Target, the HTH-type transcriptional regulator EthR C-terminal domain-containing protein from Mycobacteriaceae: MARSAFYTCFPNKSGLLIALTAEATDELFAASERWITAGSGIDGSELERTIMGSFAVLRAQPAVLRAYAEVAAYDPDIAGFWAKRMDRTAEILADVIARARETGAVRPTIDPVLAADFIVWGGERLMSRHVATSPIERDADCARKLARAITAMLYVDSRPS

Starting nanobody, numbered sequentially along the chain: QVQLQESGGGLVQAGGSLTLSCAVSGLTFSVYTMGWFRQAPGKEREFVAAINSSGDSTYYTDSVKGRFTISRDNAKNTVFLQMNSLKPEDTAVYYCAAAPNLPGPYVSRLKFYDYWGQGTQVTVSS

The two are predicted to dock like this:
């Protein structure tokens, strides 16, 4: 069966929209998860690069993402799919933060679960608003500032050498 | 409503083979990671195998590598577990599970699977 025929097999509007949204955003989640699971802790330069890639993904198919957001307001299957992907990413990040706190790299007062939720869900909100309100020329500055804010929040020693 | 329904379990002699199937409805199957887990009496549920949404990456716990093969048919919304060279130690209830696409290091984590089947019994006699 051809790839285009795959999409005509969906029985309703929601299934097709989920597939299109997944196709548009899979690289966003994969890049975020590669950064989180890199194994060396939280790297600010890699985070900045991941945020830049996320802006590119969010800008590439704004009509698909807008349609998804509109339907998600009243379709729990649509809303649930996105939330489950976000919650998974936050749970993975919480594990990484907890291990980094055990080694002393992350401030001992940080709650890993709350910090991960803040970074993942708060970051999604900030990036979405940035893309909706700002031209692409401001992406690099925003990515740098957001990466710096996240690393400053987490690490006990934020003084540059 | 999301439903995952396992089938194909049963009684088999050591060294034998079984194919488990899991029919999935109520979700967009092609964007989910699918996993097989098992639970022996008195033990915790443990990871067996997983396959990513496209089917091009598969993962196995060490004790089943080379004996079990996970596969999926996205046109039929079905995931399979081919179990060969079965041992009495493979005796368990086998569960099918679904999660939004997972990175490889996390496919074995039960907490990331949002939907679960009711299980099918596999019994391997000596």
């Amino acid at each position: 069966m051809a790839r285009s025929a795959f999409y005509t097999c969906f029985p309703n509007k929601s299934g097709l929209l989920i597939a299109l949204t997944a196709e548009a955003t899979d690289e966003l989640f994969a890049a975020s998860e590669r950064w989180i699971t890199a194994g060396s802790g939280i790297d600010g330069s890699e985070l900045e690069r991941t945020i830049m890639g996320s802006f590119a993904v969010l800008r590439a198919q704004p009509a698909v993402l807008r349609a998804y957001a509109e339907v998600a307001a009243y379709d729990p299957d649509i809303a649930g799919f996105w939330a489950k992907r976000m919650d998974r990413t936050a749970e993975i990040l919480a594990d990484v933060i907890a291990r980094a706190r055990e080694t002393g790299a992350v401030r001992p007062t940080i709650d890993p679960v709350l910090a991960a939720d803040f970074i993942v869900w708060g970051g999604e909100r900030l990036m979405s608003r940035h893309v909706a309100t700002s031209p692409i020329e401001r992406d690099a500055d925003c990515a740098r500032k957001l990466a710096r804010a996240i690393t400053a929040m987490l690490y006990v020693d934020s003084r540059p050498s | 409503q999301v439903q995952l329904q396992e089938s194909g379990g049963g009684l088999v002699q050591a060294g034998g083979s079984l194919t488990l199937s899991c029919a999935v409805s109520g979700l967009t199957f092609s964007v989910y990671t699918m996993g097989w887990f098992r639970q022996a009496p008195g033990k915790e549920r443990e990871f067996v195998a997983a396959i990513n949404s496209s089917g091009d990456s598969t993962y196995y716990t060490d004790s089943v590598k080379g004996r079990f093969t996970i596969s999926r048919d996205n046109a039929k919304n079905t995931v399979f577990l081919q179990m060969n060279s079965l041992k009495p130690e493979d005796t368990a209830v086998y569960y099918c599970a679904a999660a939004p696409n997972l990175p490889g290091p996390y496919v074995s984590r039960l907490k990331f699977y949002d939907y679960w089947g009711q299980g099918t019994q596999v019994t391997v006699s000596s």

All structures and changes in binding reported here are computed predictions rather than measurements.

## Round 1: position 103

Against the target, the proline 103 to valine form is predicted to perform better than the starting design. In the binder's CDR3 loop, Pro103 rests against the target's Glu33 and Ile92, whereas valine meets Ala30. A small branched hydrocarbon suits an alanine surface, and removing the proline ring may also let the loop settle more easily. Val103 is carried forward in the running best.

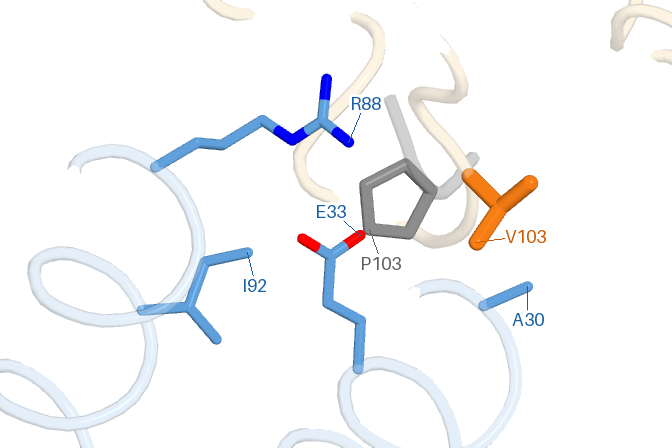
Proline 103 to valine near Ala30, Glu33, Arg88 and Ile92, with the old side chain gray, the new one orange and target residues blue. These views use one predicted model apiece and draw its polar contacts as dashes; the text goes by what most predictions agree on, which may be fewer bonds.

## Round 2: position 101

Asparagine 101 to tyrosine is a predicted loss for binding. This CDR3 asparagine touches the target's Asp26, and its backbone hydrogen-bonds to the target's Arg88. The variant has no reliable modelled placement, so crowding by the larger ring is only a possible explanation.

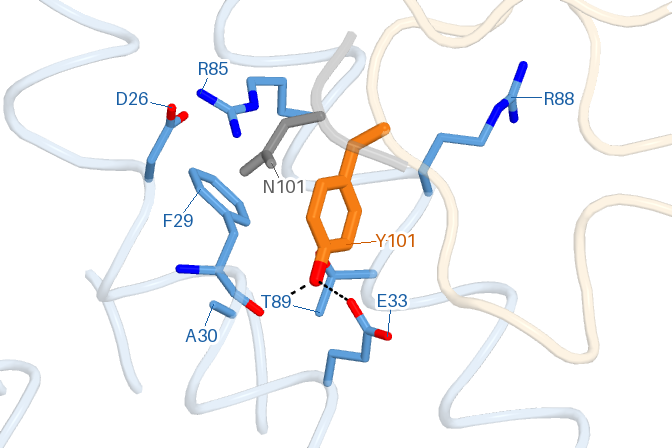
Asparagine 101 to tyrosine, with target residues including Asp26, Ala30, Arg85 and Arg88.

## Round 3: position 106

Tyrosine 106 to tryptophan renders the binder neither more nor less potent in the prediction. Tryptophan keeps this CDR3 residue's contacts with the target's Thr37 and Ile92, and it also reaches Val96 and hydrogen-bonds to Asp95. However, the binder shifts and its Val31 leaves the target's Ala22, which may offset the additions. Tyr106 stays.

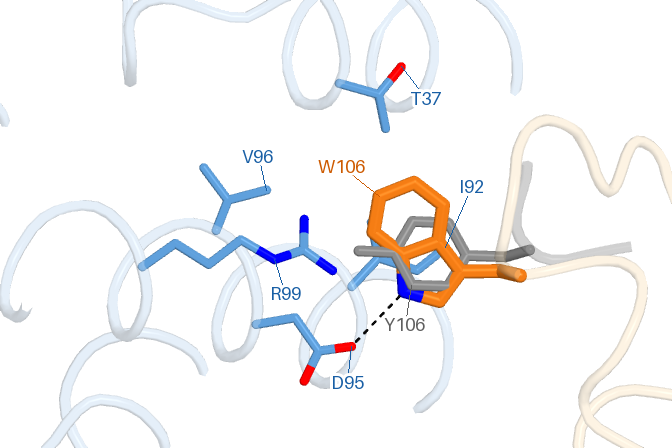
Tyrosine 106 to tryptophan beside target Thr37, Ile92, Asp95, Val96 and Arg99.

## Round 4: position 32

Tyrosine 32 to methionine is expected to leave binding about as it is. In CDR1, the tyrosine lies against the target's Phe81, while methionine meets Asp26 in a shifted binding mode. The binder's Asp114 gains salt bridges to the target's Arg85 and Arg88, and the backbone hydrogen bonding to Arg88 passes from binder Pro100 and Asn101 to Phe112. The binder's Val31 also loses the target's Ala22. These exchanges appear to balance, and Tyr32 is retained.

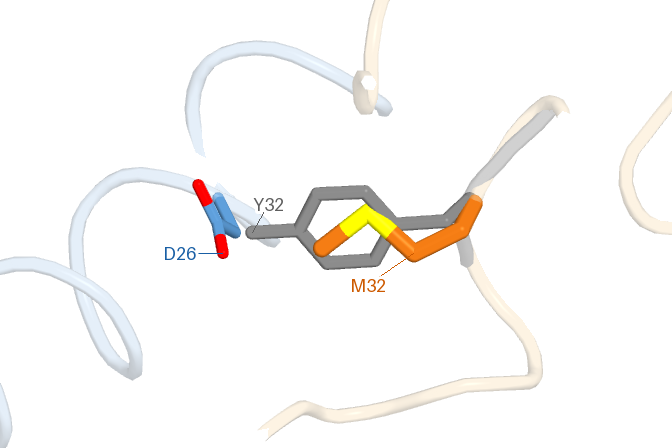
Tyrosine 32 to methionine near target Asp26, with the old binder superimposed on the new pose.

## Round 5: position 106

Against the target, the tyrosine 106 to methionine form is predicted to perform far worse than the running best. Tyrosine covers the target's Thr37 and Ile92, but the methionine variant cannot be positioned with confidence. Since tryptophan is tolerated, a flexible, nonpolar chain may be a poor substitute for a broad ring bearing a polar group.

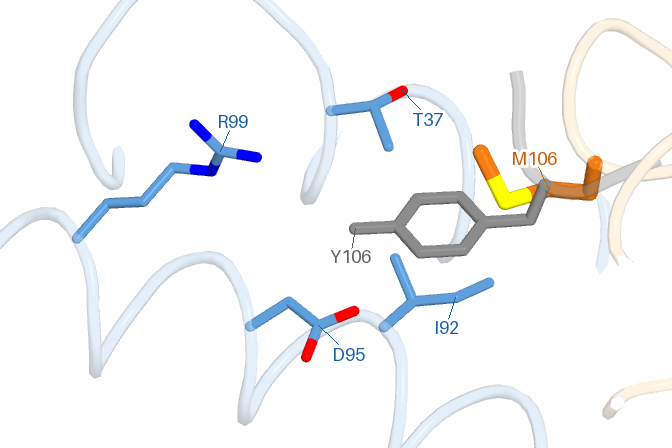
Tyrosine 106 to methionine beside target Thr37, Ile92, Asp95 and Arg99.

## Round 6: position 106

Tyrosine 106 to phenylalanine is a large predicted loss for binding. Only the hydroxyl is removed from the residue that meets the target's Thr37 and Ile92, yet the modelled complex becomes uncertain. Tyrosine and tryptophan can both donate a side-chain hydrogen bond, unlike phenylalanine and methionine, which suggests that a donor matters near the target's Asp95. The running best shows no such bond at this stage, so its contacts do not confirm the idea.

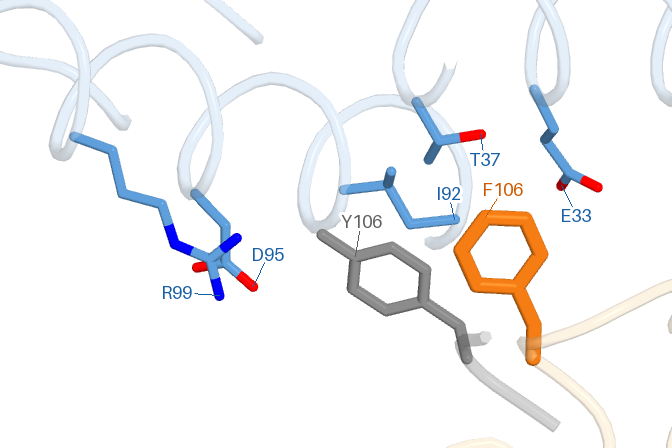
Tyrosine 106 to phenylalanine beside target Glu33, Thr37, Ile92, Asp95 and Arg99.

## Round 7: position 31

Valine 31 to leucine renders the binder less potent in the prediction. This CDR1 valine makes hydrophobic contact with the target's Ala22 and Phe81. Leucine is also hydrophobic but longer, and may fit that space poorly, although no dependable structure is available to show it.

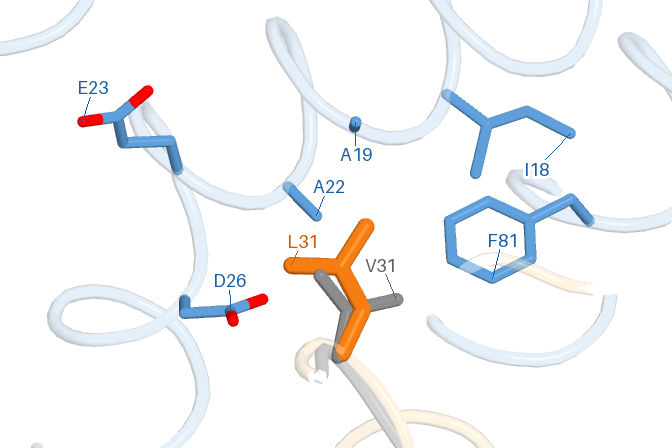
Valine 31 to leucine, overlaid on the earlier design's pose, with target residues including Ile18, Ala22 and Phe81.

## Round 8: position 109

Arginine 109 to asparagine is expected to weaken binding greatly. The CDR3 arginine forms salt bridges with the target's Glu91 and Asp95. Asparagine has neither the charge nor the reach to replace them, which probably explains the loss and the lack of a well-defined complex.

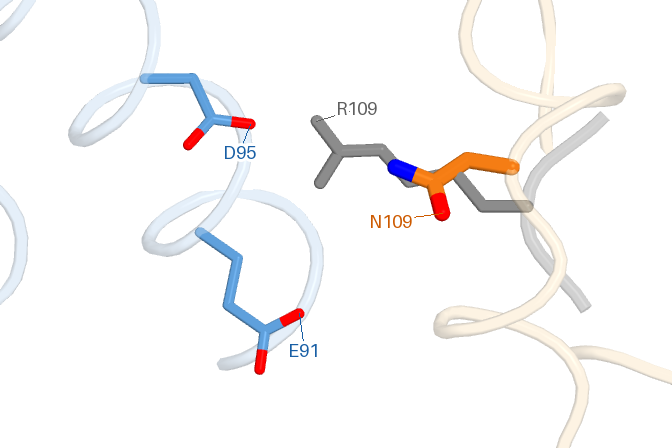
Arginine 109 to asparagine opposite target Glu91 and Asp95.

## Round 9: position 100

Against the target, the proline 100 to glycine form is predicted to perform worse than the running best. Pro100, in CDR3, contacts the target's Phe81 and Arg85, and its backbone hydrogen-bonds to Arg88. The variant's placement is unresolved. Glycine offers no side-chain surface and makes a loop more flexible, and either effect could contribute.

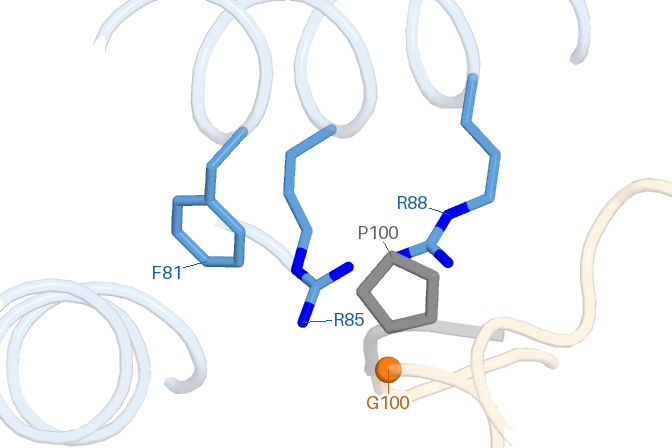
Proline 100 to glycine near target Phe81, Arg85 and Arg88.

## Round 10: position 101

Asparagine 101 to tryptophan is a predicted loss for binding. As with tyrosine, no trustworthy arrangement replaces the one in which asparagine sits by the target's Asp26 and Arg88. Together, these results suggest that a bulky aromatic does not fit this part of the loop.

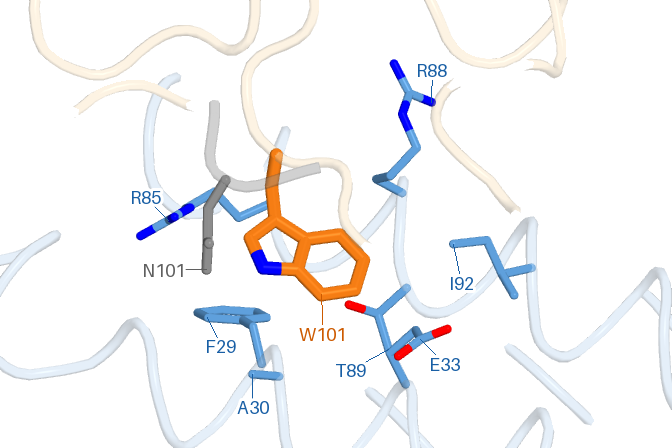
Asparagine 101 to tryptophan, with target residues including Ala30, Glu33, Arg85 and Arg88.

## Round 11: position 100

Proline 100 to phenylalanine renders the binder far more potent in the prediction. The binder moves, and position 100 exchanges the target's Phe81 and Arg85 for Asp26, Glu27 and Ala30 while keeping its backbone hydrogen bond to Arg88. The ring can cover the alanine and the hydrocarbon portions of the acidic side chains. Given the glycine result, side-chain surface seems to matter here more than proline's rigidity.

Elsewhere, the binder's Val103 gains contact with the target's Glu33 and Arg34, and the backbone of binder Tyr113 hydrogen-bonds to the target's Lys84. Binder Val31 loses Ala22, and binder Asn101 loses its backbone bond to Arg88. The gain may therefore reflect the whole rearrangement. Phe100 joins Val103 in the running best.

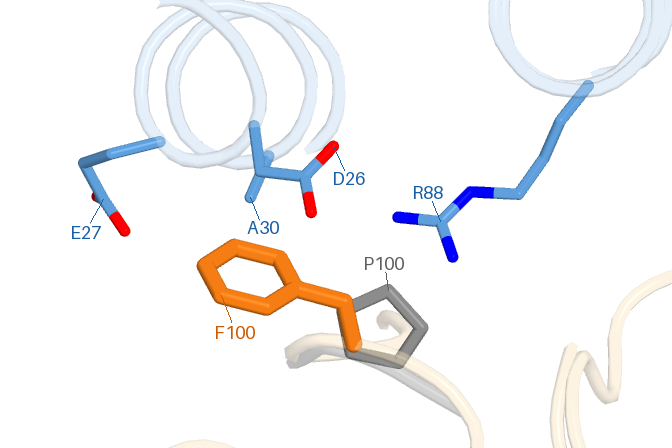
Proline 100 to phenylalanine by target Asp26, Glu27, Ala30 and Arg88, with the old binder superimposed on the new pose.

## Round 12: position 103

Valine 103 to arginine is expected to weaken binding greatly. Valine lies against the target's Glu33 and Arg34. Arginine still touches Arg34 and adds a hydrogen bond to the target's Thr37, but it brings like charges together, a likely cause of the decline. Although binder Asn101 gains contact with the target's Ala30, binder Phe100 loses Glu27 and binder Asp114 loses a salt bridge to Lys84.

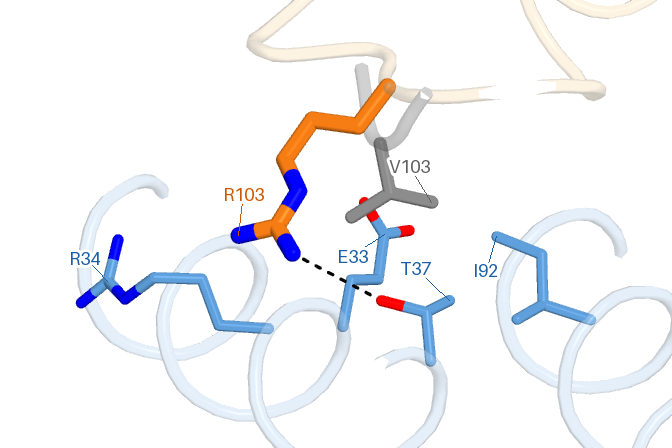
Valine 103 to arginine among target Glu33, Arg34, Thr37 and Ile92.

## Round 13: position 112

Against the target, the phenylalanine 112 to tyrosine form is predicted to perform far worse than the running best. Both rings at this CDR3 position contact the target's Arg88, Glu91 and Ile92, and tyrosine adds a hydrogen bond to Asp95 and a backbone bond to Arg88. However, the binder shifts, taking its Phe100 from the target's Asp26, Glu27 and Ala30 to Phe81, Lys84 and Arg85. The new bonds apparently do not compensate for disturbing the arrangement reached in round 11.

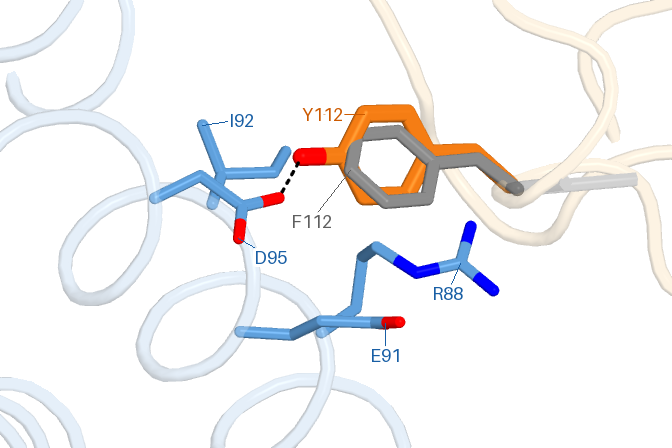
Phenylalanine 112 to tyrosine by target Arg88, Glu91, Ile92 and Asp95, with the old binder superimposed on the new pose.

## Round 14: position 111

Lysine 111 to arginine is a predicted gain for binding. Both residues form a salt bridge from CDR3 to the target's Glu91, so the contacts alone do not explain the difference. Arginine's flat guanidinium group may pair with the carboxylate more favorably. Arg111 is carried forward with Phe100 and Val103.

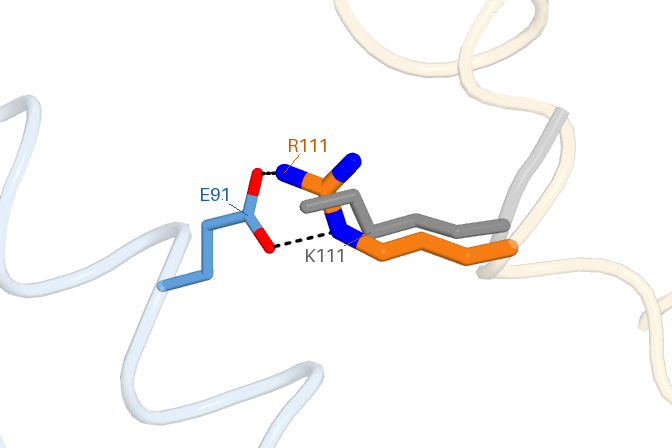
Lysine 111 to arginine opposite target Glu91.

## Round 15: position 112

Phenylalanine 112 to tryptophan renders the binder far less potent in the prediction, and its position on the target becomes doubtful. Phenylalanine sits against the target's Ile92 and the side chains of Arg88 and Glu91. As with tyrosine, a larger and more polar ring seems ill suited to this site.

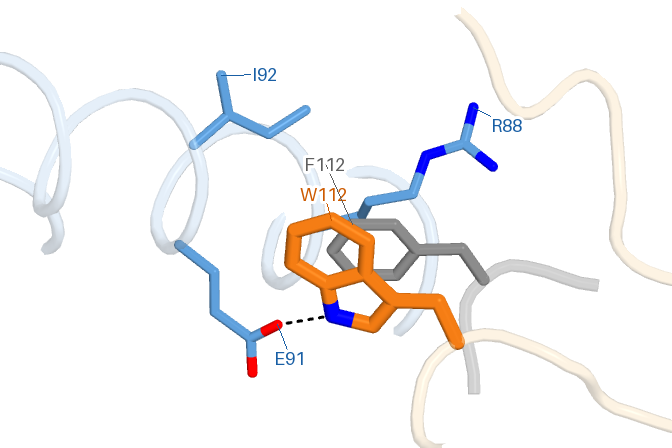
Phenylalanine 112 to tryptophan beside target Arg88, Glu91 and Ile92.

## Round 16: position 114

Aspartate 114 to tyrosine is expected to weaken binding greatly. In the running best, this CDR3 aspartate forms a salt bridge with the target's Arg85. The variant yields no convincing complex, plausibly because a bulky neutral ring replaces the negative charge facing a basic patch.

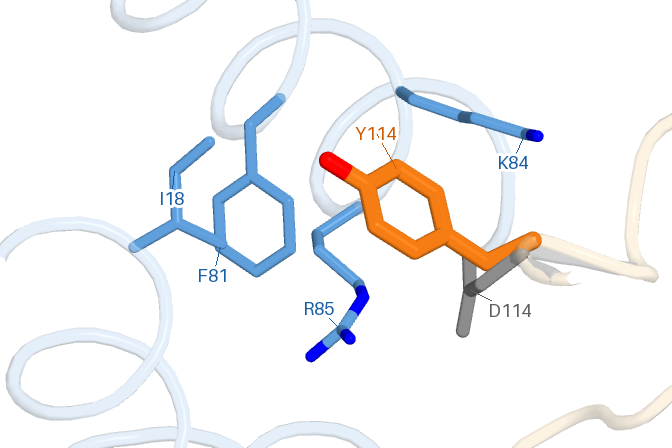
Aspartate 114 to tyrosine, overlaid on the earlier design's pose, near target Ile18, Phe81, Lys84 and Arg85.

## Round 17: position 112

Against the target, the phenylalanine 112 to lysine form is predicted to perform far worse than the running best. Lysine could in principle pair with the target's Glu91, but it removes the ring from Ile92 and introduces positive charge near Arg88. No credible placement emerges. Taken together, the substitutions here suggest a need for a nonpolar ring of phenylalanine's size.

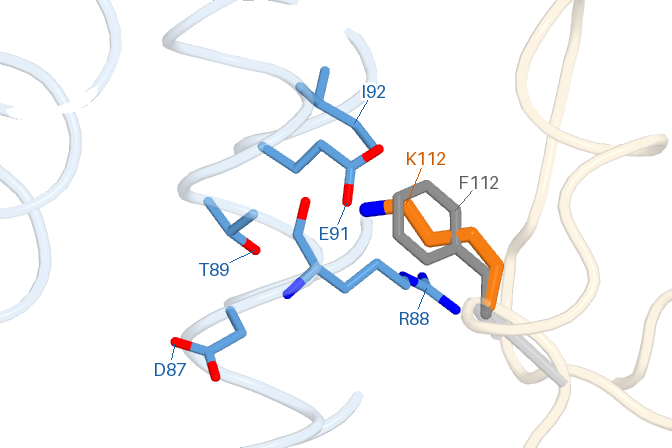
Phenylalanine 112 to lysine, overlaid on the earlier design's pose, with target residues including Arg88, Glu91 and Ile92.

## Round 18: position 102

Leucine 102 to arginine is a large predicted loss for binding. The CDR3 leucine leans on the target's Arg88, whose long side chain offers hydrocarbon surface. An arginine here would probably be repelled, although the variant's structure is too uncertain to confirm this.

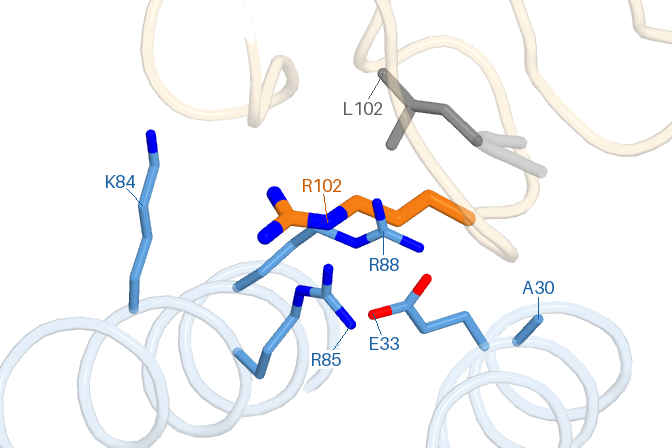
Leucine 102 to arginine, overlaid on the earlier design's pose, with target residues including Glu33, Lys84, Arg85 and Arg88.

## Final design and target preferences

The overall best design combines proline 100 to phenylalanine, proline 103 to valine and lysine 111 to arginine. It is predicted to bind far better than the starting design, with moderate confidence in the modelled interface.

Final sequence: QVQLQESGGGLVQAGGSLTLSCAVSGLTFSVYTMGWFRQAPGKEREFVAAINSSGDSTYYTDSVKGRFTISRDNAKNTVFLQMNSLKPEDTAVYYCAAAFNLVGPYVSRLRFYDYWGQGTQVTVSS

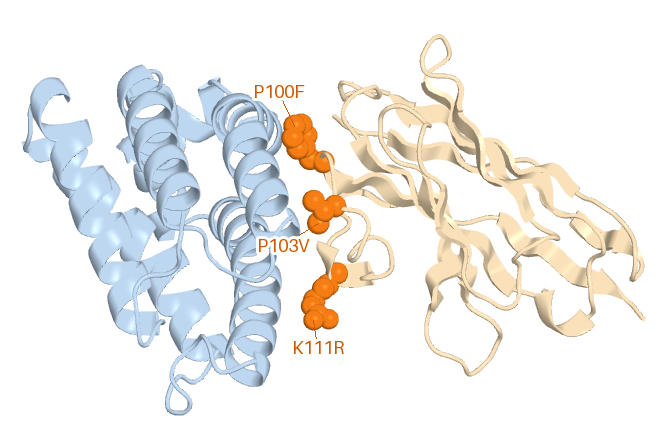
The whole final complex, with the target pale blue, the binder pale orange and the side chains that differ from the start as orange spheres.

The predictions favor an interface carried by CDR3, lying across the target's helical stretches from Asp26 to Thr37 and from Lys84 to Asp95. They favor nonpolar binder side chains over much of this surface: Phe100 against Asp26, Glu27 and Ala30, Leu102 against Arg88, a compact Val103 against Glu33 and Arg34, and Phe112 against Arg88, Glu91 and Ile92. Binder position 106 appears to need an aromatic ring with a hydrogen-bond donor. In the final model, Tyr106 covers the target's Thr37 and Ile92 and bonds to Asp95.

Matched charges are also favored, with binder Arg109 facing the target's Glu91 and Asp95, binder Arg111 facing Glu91, and binder Asp114 facing Arg85. Backbone hydrogen bonds from binder Phe100 to the target's Arg88 and from binder Tyr113 to Lys84 complete the interface.

The predictions disfavor positive charge at binder positions 102, 103 and 112, which lie near target arginines, and loss of the charges at 109 and 114. They also disfavor glycine at 100, purely nonpolar residues at 106 and larger rings at 112, as well as leucine at 31 and bulky aromatics at 101, both tested before Phe100 was introduced. An added hydrogen bond is not enough to improve predicted binding when it comes with a charge conflict or displaces favorable contacts elsewhere.